# A nanobody against an Acidimicrobiia anti-sigma factor antagonist

A glutamine projects from a helix of the target, an anti-sigma factor antagonist from an Acidimicrobiia bacterium, with hydrophobic side chains on one side and charged ones on the other. The nanobody's site surrounds it. All structures and binding outcomes here are computed by a model, with nothing measured at the bench.

Target sequence: MEFSHDRSDETLVINASGRVDGSNASDFLDTLQGLFEPGDQQIILDLGGLEYISSAGLRVLLMAAQNLDKDNKSFSICSLTDSVSDVFRISGFDQIIKVFPTVDAAKQG

Starting nanobody: QVQLQESGGGLVQPGGSLRLSCAASGSISSLQSMGWYRQPPGKQREWVATILRTGFLMYADSVKGRFAISRDNAKNTVYLQMNDLKPEDTAVYYCNAYRKKEDSWGQGTQVTVSS

The predicted pose of the binder on its target:
Amino acid sequence: MEFSHDRSDETLVINASGRVDGSNASDFLDTLQGLFEPGDQQIILDLGGLEYISSAGLRVLLMAAQNLDKDNKSFSICSLTDSVSDVFRISGFDQIIKVFPTVDAAKQG
Amino acid sequence: QVQLQESGGGLVQPGGSLRLSCAASGSISSLQSMGWYRQPPGKQREWVATILRTGFLMYADSVKGRFAISRDNAKNTVYLQMNDLKPEDTAVYYCNAYRKKEDSWGQGTQVTVSS
């Protein structure tokens, strides 16, 4: 997986690309959480480059969302590919984590 | 917060089966998720399985195909059916629930798989 990020004011936008499965799920979680800083109030995960996510990958997103929720920080996901969007809809994951079509929509909340 | 109590642990031979239960003090139908974690001897606690409010099931790779999580909303209980148990499944198993910025944890139940 490859990551980039941009931080402005109190908003952190993380871009993640590639594939996530059981072989890299732990590294995915560690990398996401390693980017968080105390001053961040809104975290947006842009998954526009993500072509595949397994059950282990979905669990990483759940853990990140729950950890940020405990810290009173907002977390949302944006730019899902059609295939990953279908996984979110079938699993009901979009009922648990807010999903937006674009990063700009996610910033507006 | 919801209180959780695990039961059903014990000593079993390799290849055997056990069913763990986790009784909750209140309604579980509105909880965001419930799941099972385990702590093997001398190791950190690790995730085993999760059931989302939507009914979606997620499993760690090490237990997929052998373990099955389920729930009974009428009994406010979550189960972990463990089949084809192996010595590496030996651990204290903890029930977990998540709701509104808080985790709830049970006290744990010991599962020992020994030849």

Numbering is sequential along each chain, not by an antibody scheme. The glutamine is target Gln66, and the nanobody initially hydrogen-bonds to it through Gln32, Ser33 and Tyr98. Each candidate is made from, and compared with, the best design so far, called the template.

## The CDR loops along the target's helices

What does p.Phe56His do in CDR2? It is predicted to be strongly deleterious, so the template stays. Nanobody Phe56 rests against target Leu58 and Ser91, whereas the histidine candidate has no reliable docked arrangement. A smaller, more polar ring probably suits the leucine less well.

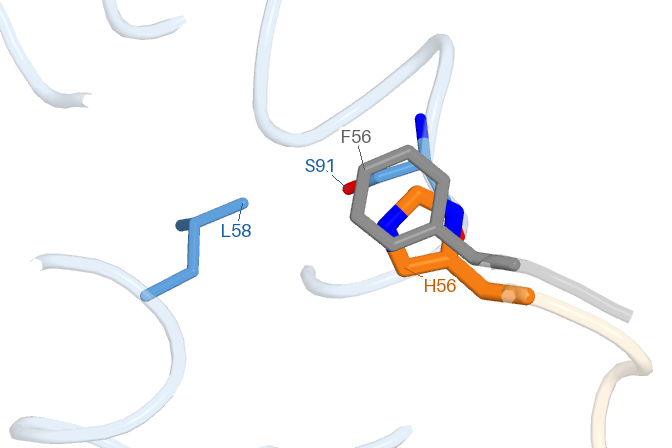
The change p.Phe56His near target Leu58 and Ser91, with the old side chain gray, the new one orange and target residues blue. These views use one predicted model apiece and draw its polar contacts as dashes; only those that persist from model to model count as bonds in the text.

How does p.Leu52Pro/p.Tyr59Asn/p.Tyr98Phe/p.Asp103Glu fare? It scores far below the template and is dropped. In the template, Leu52 nestles among target Leu62, Phe93 and Ile96, Tyr59 grazes Ser55, Tyr98 hydrogen-bonds to Gln66 and Asp69, and Asp103 pairs with Lys70. The candidate cannot be placed confidently. Proline may distort CDR2, but no single change can be blamed.

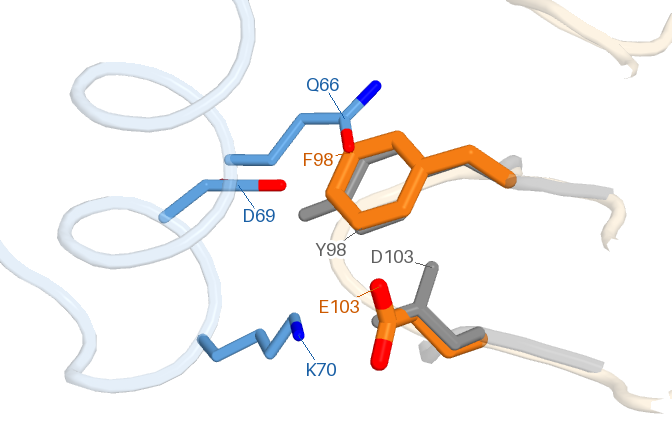
The changes p.Tyr98Phe and p.Asp103Glu near target Gln66, Asp69 and Lys70, overlaid on the template's pose.

Does CDR1 accept p.Ser33Met? By the model, this candidate is far less likely to bind, and it is set aside. Methionine cannot reproduce the serine hydroxyl's bond to target Gln66, and no dependable pose emerges to show any compensating contact.

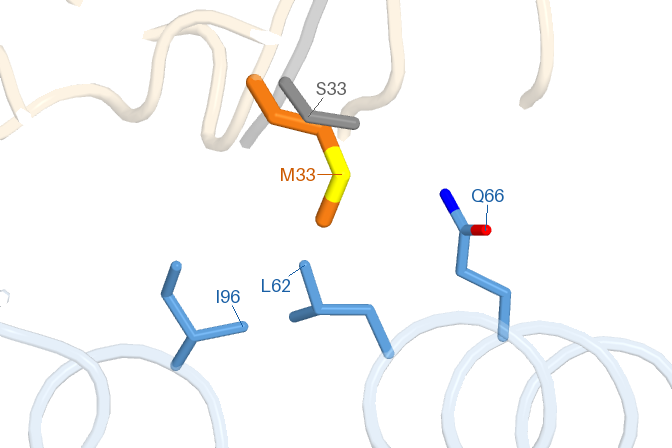
The change p.Ser33Met near target Leu62, Gln66 and Ile96.

What about p.Leu31Phe, also in CDR1? It outperforms the template in silico and replaces it. Neither side chain touches the target consistently, so contacts do not explain the gain.

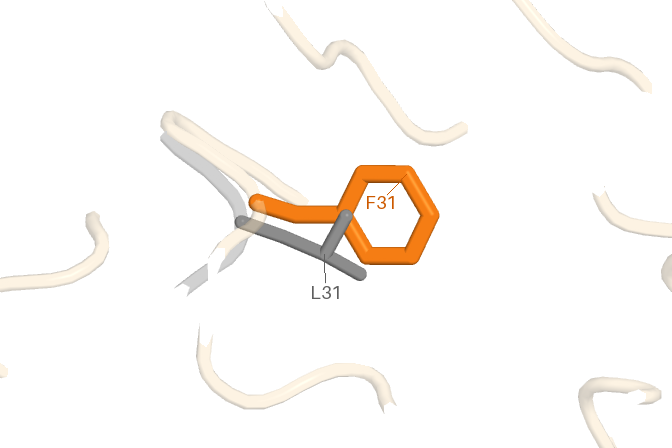
The change p.Leu31Phe, with no target residue close enough to draw.

How does CDR2 respond to p.Met58Tyr? The change is expected to reduce affinity sharply and is rejected. Nanobody Met58 lies against target Ser55, Leu58 and Phe93, while the model finds no convincing placement with tyrosine. A rigid ring may be unable to follow a surface that a flexible chain fits.

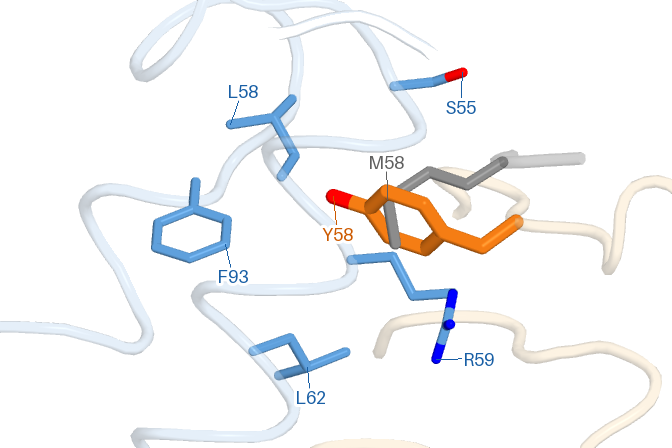
The change p.Met58Tyr near target Ser55, Leu58, Arg59, Leu62 and Phe93.

## Around target Gln66

What follows from p.Gln32Leu/p.Ser33Phe/p.Tyr98Phe/p.Lys100Pro? The set is expected to enhance affinity, and this candidate becomes the template. Leu32 keeps the contact with target Ile96, Phe33 covers Leu62, Gln66 and Ile96, and Phe98 lies against Gln66 and Asp69. Pro100, like the lysine, only skims Asp69. The old hydrogen bonds from positions 32, 33 and 98 disappear.

Elsewhere, nanobody Asn96 bonds to Gln66 and Met58 reaches Leu62, while Leu52 loses Leu62 and Phe93, and Phe56 loses Leu58. Nonpolar packing seems to repay the lost bonds, though the credit belongs to the whole set.

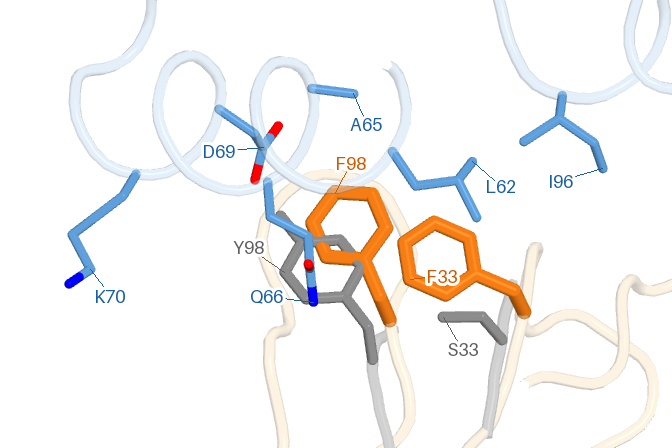
The changes p.Tyr98Phe and p.Ser33Phe near target Leu62, Gln66, Asp69 and Ile96.

How does p.Asp103Thr in CDR3 compare? It scores above the template and is carried forward. By now Asp103 has no salt bridge to target Lys70 and merely brushes Gln66. Threonine packs against that glutamine, although nanobody Asn96 loses its bond there. A compact, uncharged side chain plausibly fits better than an unpaired carboxylate.

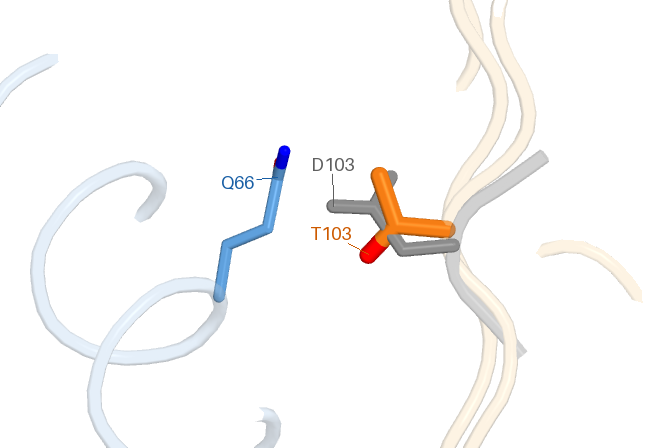
The change p.Asp103Thr beside target Gln66.

What is the effect of p.Phe33Tyr? It underperforms in silico, so phenylalanine stays. Both rings contact target Leu62, and tyrosine adds hydrogen bonds to the Leu62 backbone and to Gln66. Those bonds may not repay the cost of stripping water from the hydroxyl.

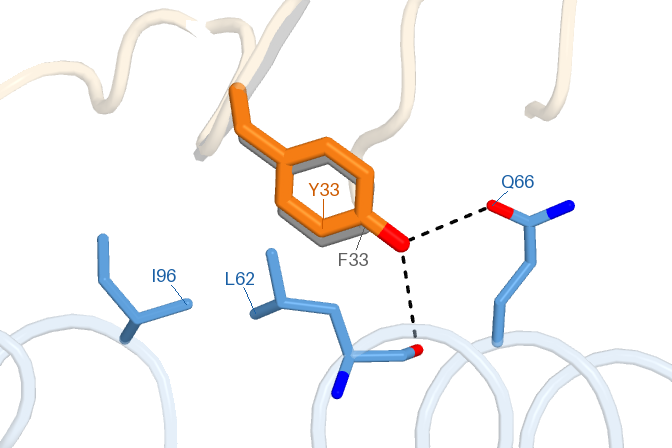
The change p.Phe33Tyr near target Leu62, Gln66 and Ile96.

And p.Thr103Pro? It is predicted to be deleterious, and threonine is retained. Proline gives up threonine's packing on target Gln66 and finds no lasting substitute, which supports the idea that this contact is useful.

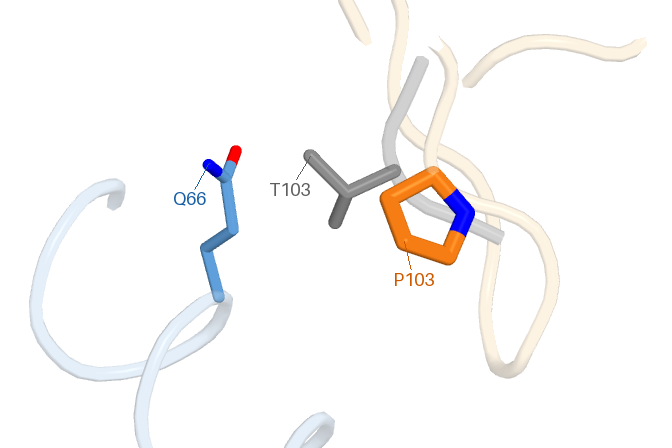
The change p.Thr103Pro beside target Gln66.

What happens with the reversion p.Phe98Tyr? It is predicted to be neutral, leaving the template as it is. Tyrosine still lies against target Gln66 and Asp69 and adds a hydrogen bond to the latter. Nanobody Lys101 also gains a salt bridge to Asp69, and Thr103 a bond to Gln66. These polar contacts may simply replace equally good ones with water.

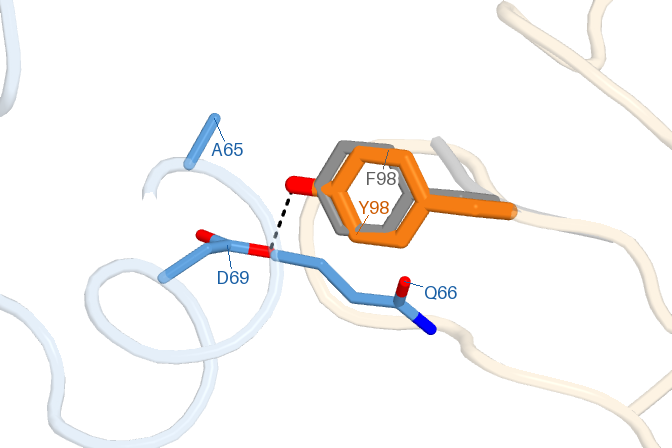
The change p.Phe98Tyr near target Ala65, Gln66 and Asp69.

## CDR2 and its neighbours

Does p.Arg53Ile matter? The candidate scores about level with the template and is not adopted. Arginine only grazes target Gln95 and Ile96, and isoleucine only Ile96, while nanobody Thr54 loses its packing on Gln95. So light a contact apparently leaves room for very different chemistries.

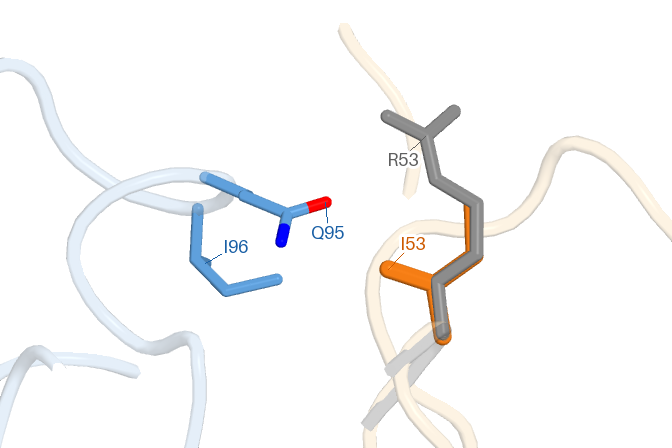
The change p.Arg53Ile near target Gln95 and Ile96.

What does p.Tyr59Phe bring? Predicted affinity is essentially unchanged, and tyrosine stays. Either ring makes only glancing contact with target Ser55, so the hydroxyl seems dispensable.

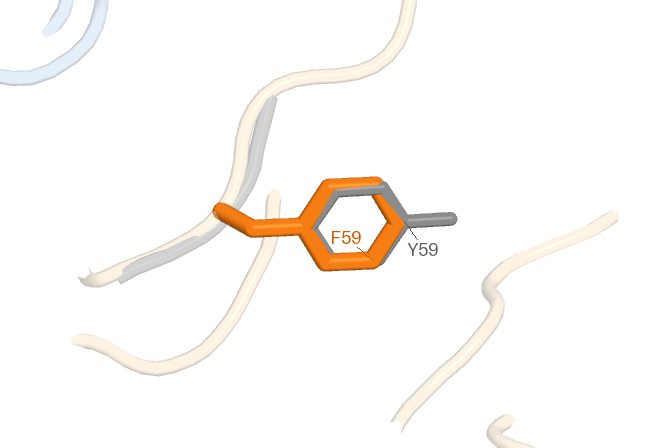
The change p.Tyr59Phe, with no target residue near enough to show.

Where does p.Met58Ala/p.Tyr59Gln/p.Phe98Trp/p.Lys101Asn lead? It underperforms badly in silico and is discarded. The nanobody docks differently. Met58's packing on target Ser55, Leu58, Arg59 and Leu62 gives way to alanine's faint touch on Phe93 and Ile96. Position 98 leaves Gln66 and Asp69 for Val87 and Ile90. Gln59 has no stable partner, and Asn101 lacks the lysine's bonds to Asp69 and Asn72. Disturbing both ends of the interface together may be what dislodges it.

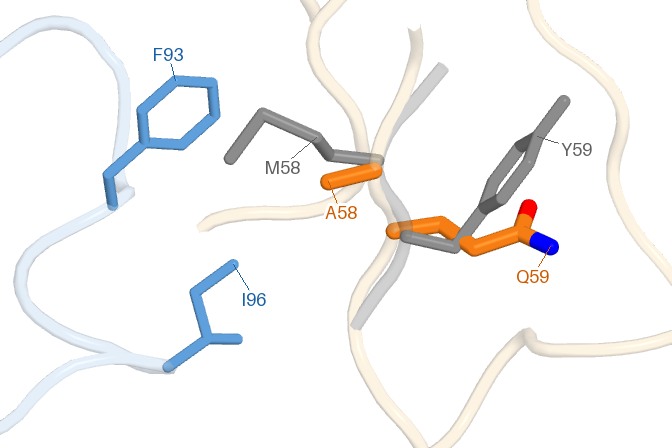
The changes p.Met58Ala and p.Tyr59Gln near target Phe93 and Ile96, with the old nanobody overlaid on the new pose.

How does the model judge p.Leu32Pro/p.Phe33Lys/p.Phe56Val/p.Tyr59Gln? It finds binding much less likely, and the template stands. Leu32 on target Ile96, Phe33 on Leu62, Phe56 on Ser91 and Tyr59 near Ser55 are all replaced, and no trustworthy pose results. A charge beside Leu62 could be costly, but its effect cannot be separated from the rest.

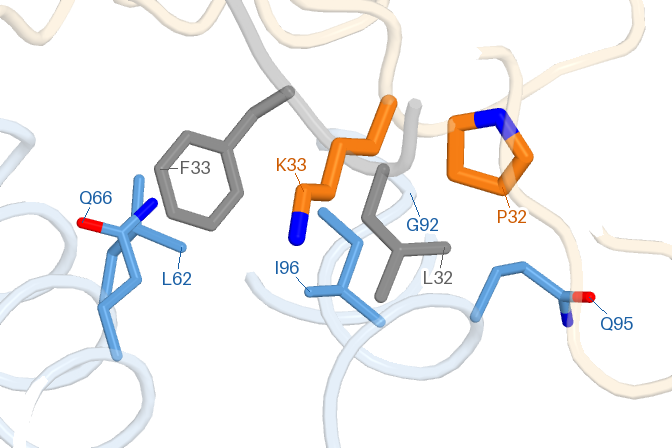
The changes p.Phe33Lys and p.Leu32Pro near target Leu62, Gln66, Gln95 and Ile96.

What does p.Met58Tyr do in the current template? It scores far below methionine and is not kept. Tyrosine holds on to target Ser55 and Leu58 but loses Arg59 and Leu62. Similar results in both backgrounds suggest that methionine's shape matters more than bulk.

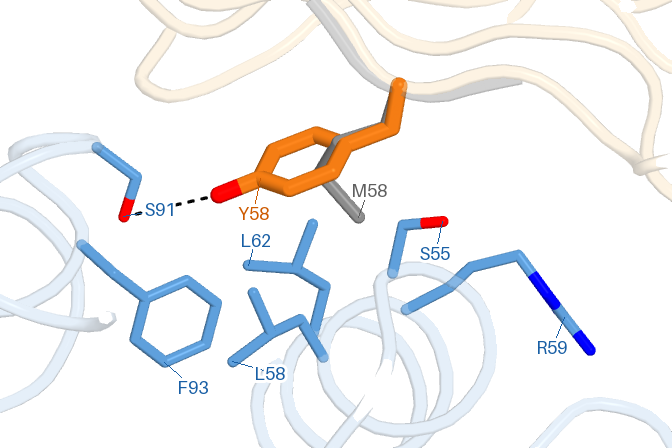
The change p.Met58Tyr near target Ser55, Leu58, Arg59 and Leu62.

## The Leu62 to Gln66 face

How does p.Phe33Asn perform? It is expected to reduce affinity greatly, so Phe33 remains. Asparagine hydrogen-bonds to target Gln66 but gives up the packing on Leu62. Together with the tyrosine and methionine results, this suggests a preference for a flat, nonpolar ring, since neither hydrogen bonding nor hydrophobicity alone suffices.

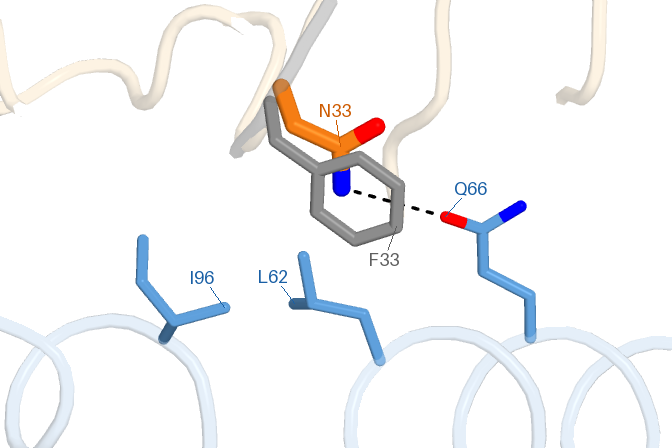
The change p.Phe33Asn near target Leu62, Gln66 and Ile96.

What comes of p.Asn96His in CDR3? It is predicted to be beneficial and joins the template. Nanobody Asn96 scarcely reaches target Gln66, whereas histidine hydrogen-bonds to it, and Phe33 gains contact with Met63. The larger side chain probably bridges the gap without disturbing the nonpolar packing nearby.

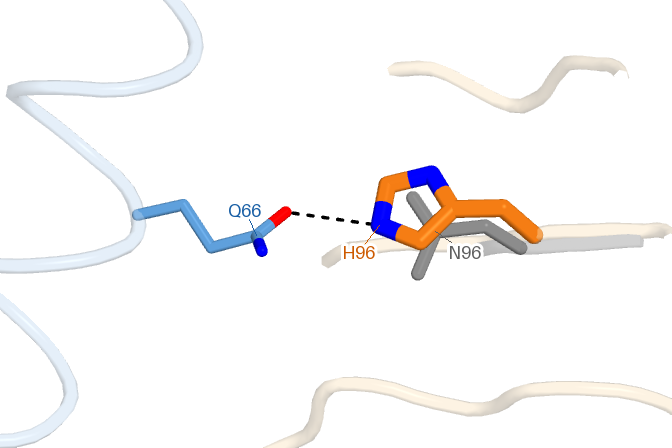
The change p.Asn96His beside target Gln66.

## The whole interface

The best design carries p.Leu31Phe/p.Gln32Leu/p.Ser33Phe/p.Asn96His/p.Tyr98Phe/p.Lys100Pro/p.Asp103Thr. It far outperforms the starting nanobody in silico, with a confidently modelled interface.

Final nanobody: QVQLQESGGGLVQPGGSLRLSCAASGSISSFLFMGWYRQPPGKQREWVATILRTGFLMYADSVKGRFAISRDNAKNTVYLQMNDLKPEDTAVYYCHAFRPKETSWGQGTQVTVSS

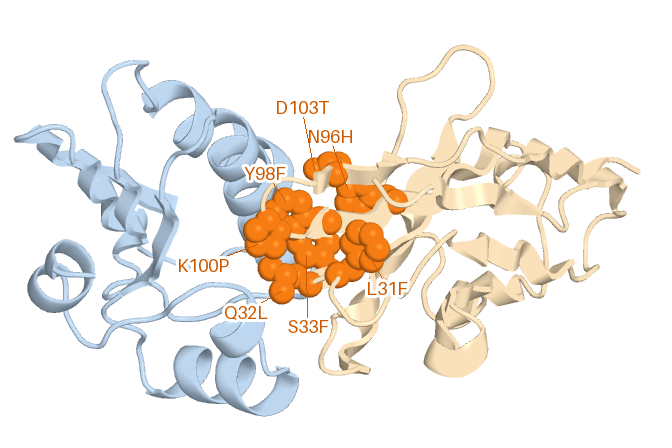
The final complex, with the target pale blue, the nanobody pale orange and side chains that differ from the start as orange spheres.

The predictions favor nonpolar cover for the target's hydrophobic patch. Nanobody Phe33 lies on target Leu62 and Met63, flexible Met58 spans Ser55, Leu58, Arg59 and Leu62, and Phe56 meets Ser91. Leu32 on Ile96, Leu52 on Leu62 and Phe93, Trp47 on Arg59 and Thr54's bond to the Ser91 backbone complete this region, though none is tested alone.

At the polar end, the model favors histidine at nanobody position 96 to bond with target Gln66, threonine at 103, and either phenylalanine or tyrosine at 98, while Lys101 bonds to Asp69 and Asn72. Phe31 is preferred for reasons the contacts do not reveal, and position 53 tolerates isoleucine, as 59 does phenylalanine.

The predictions argue against tyrosine, asparagine or methionine at nanobody position 33, histidine at 56, tyrosine at 58 and proline at 103. Extra hydrogen bonds do not reliably improve predicted binding, least of all when they cost packing on target Leu62.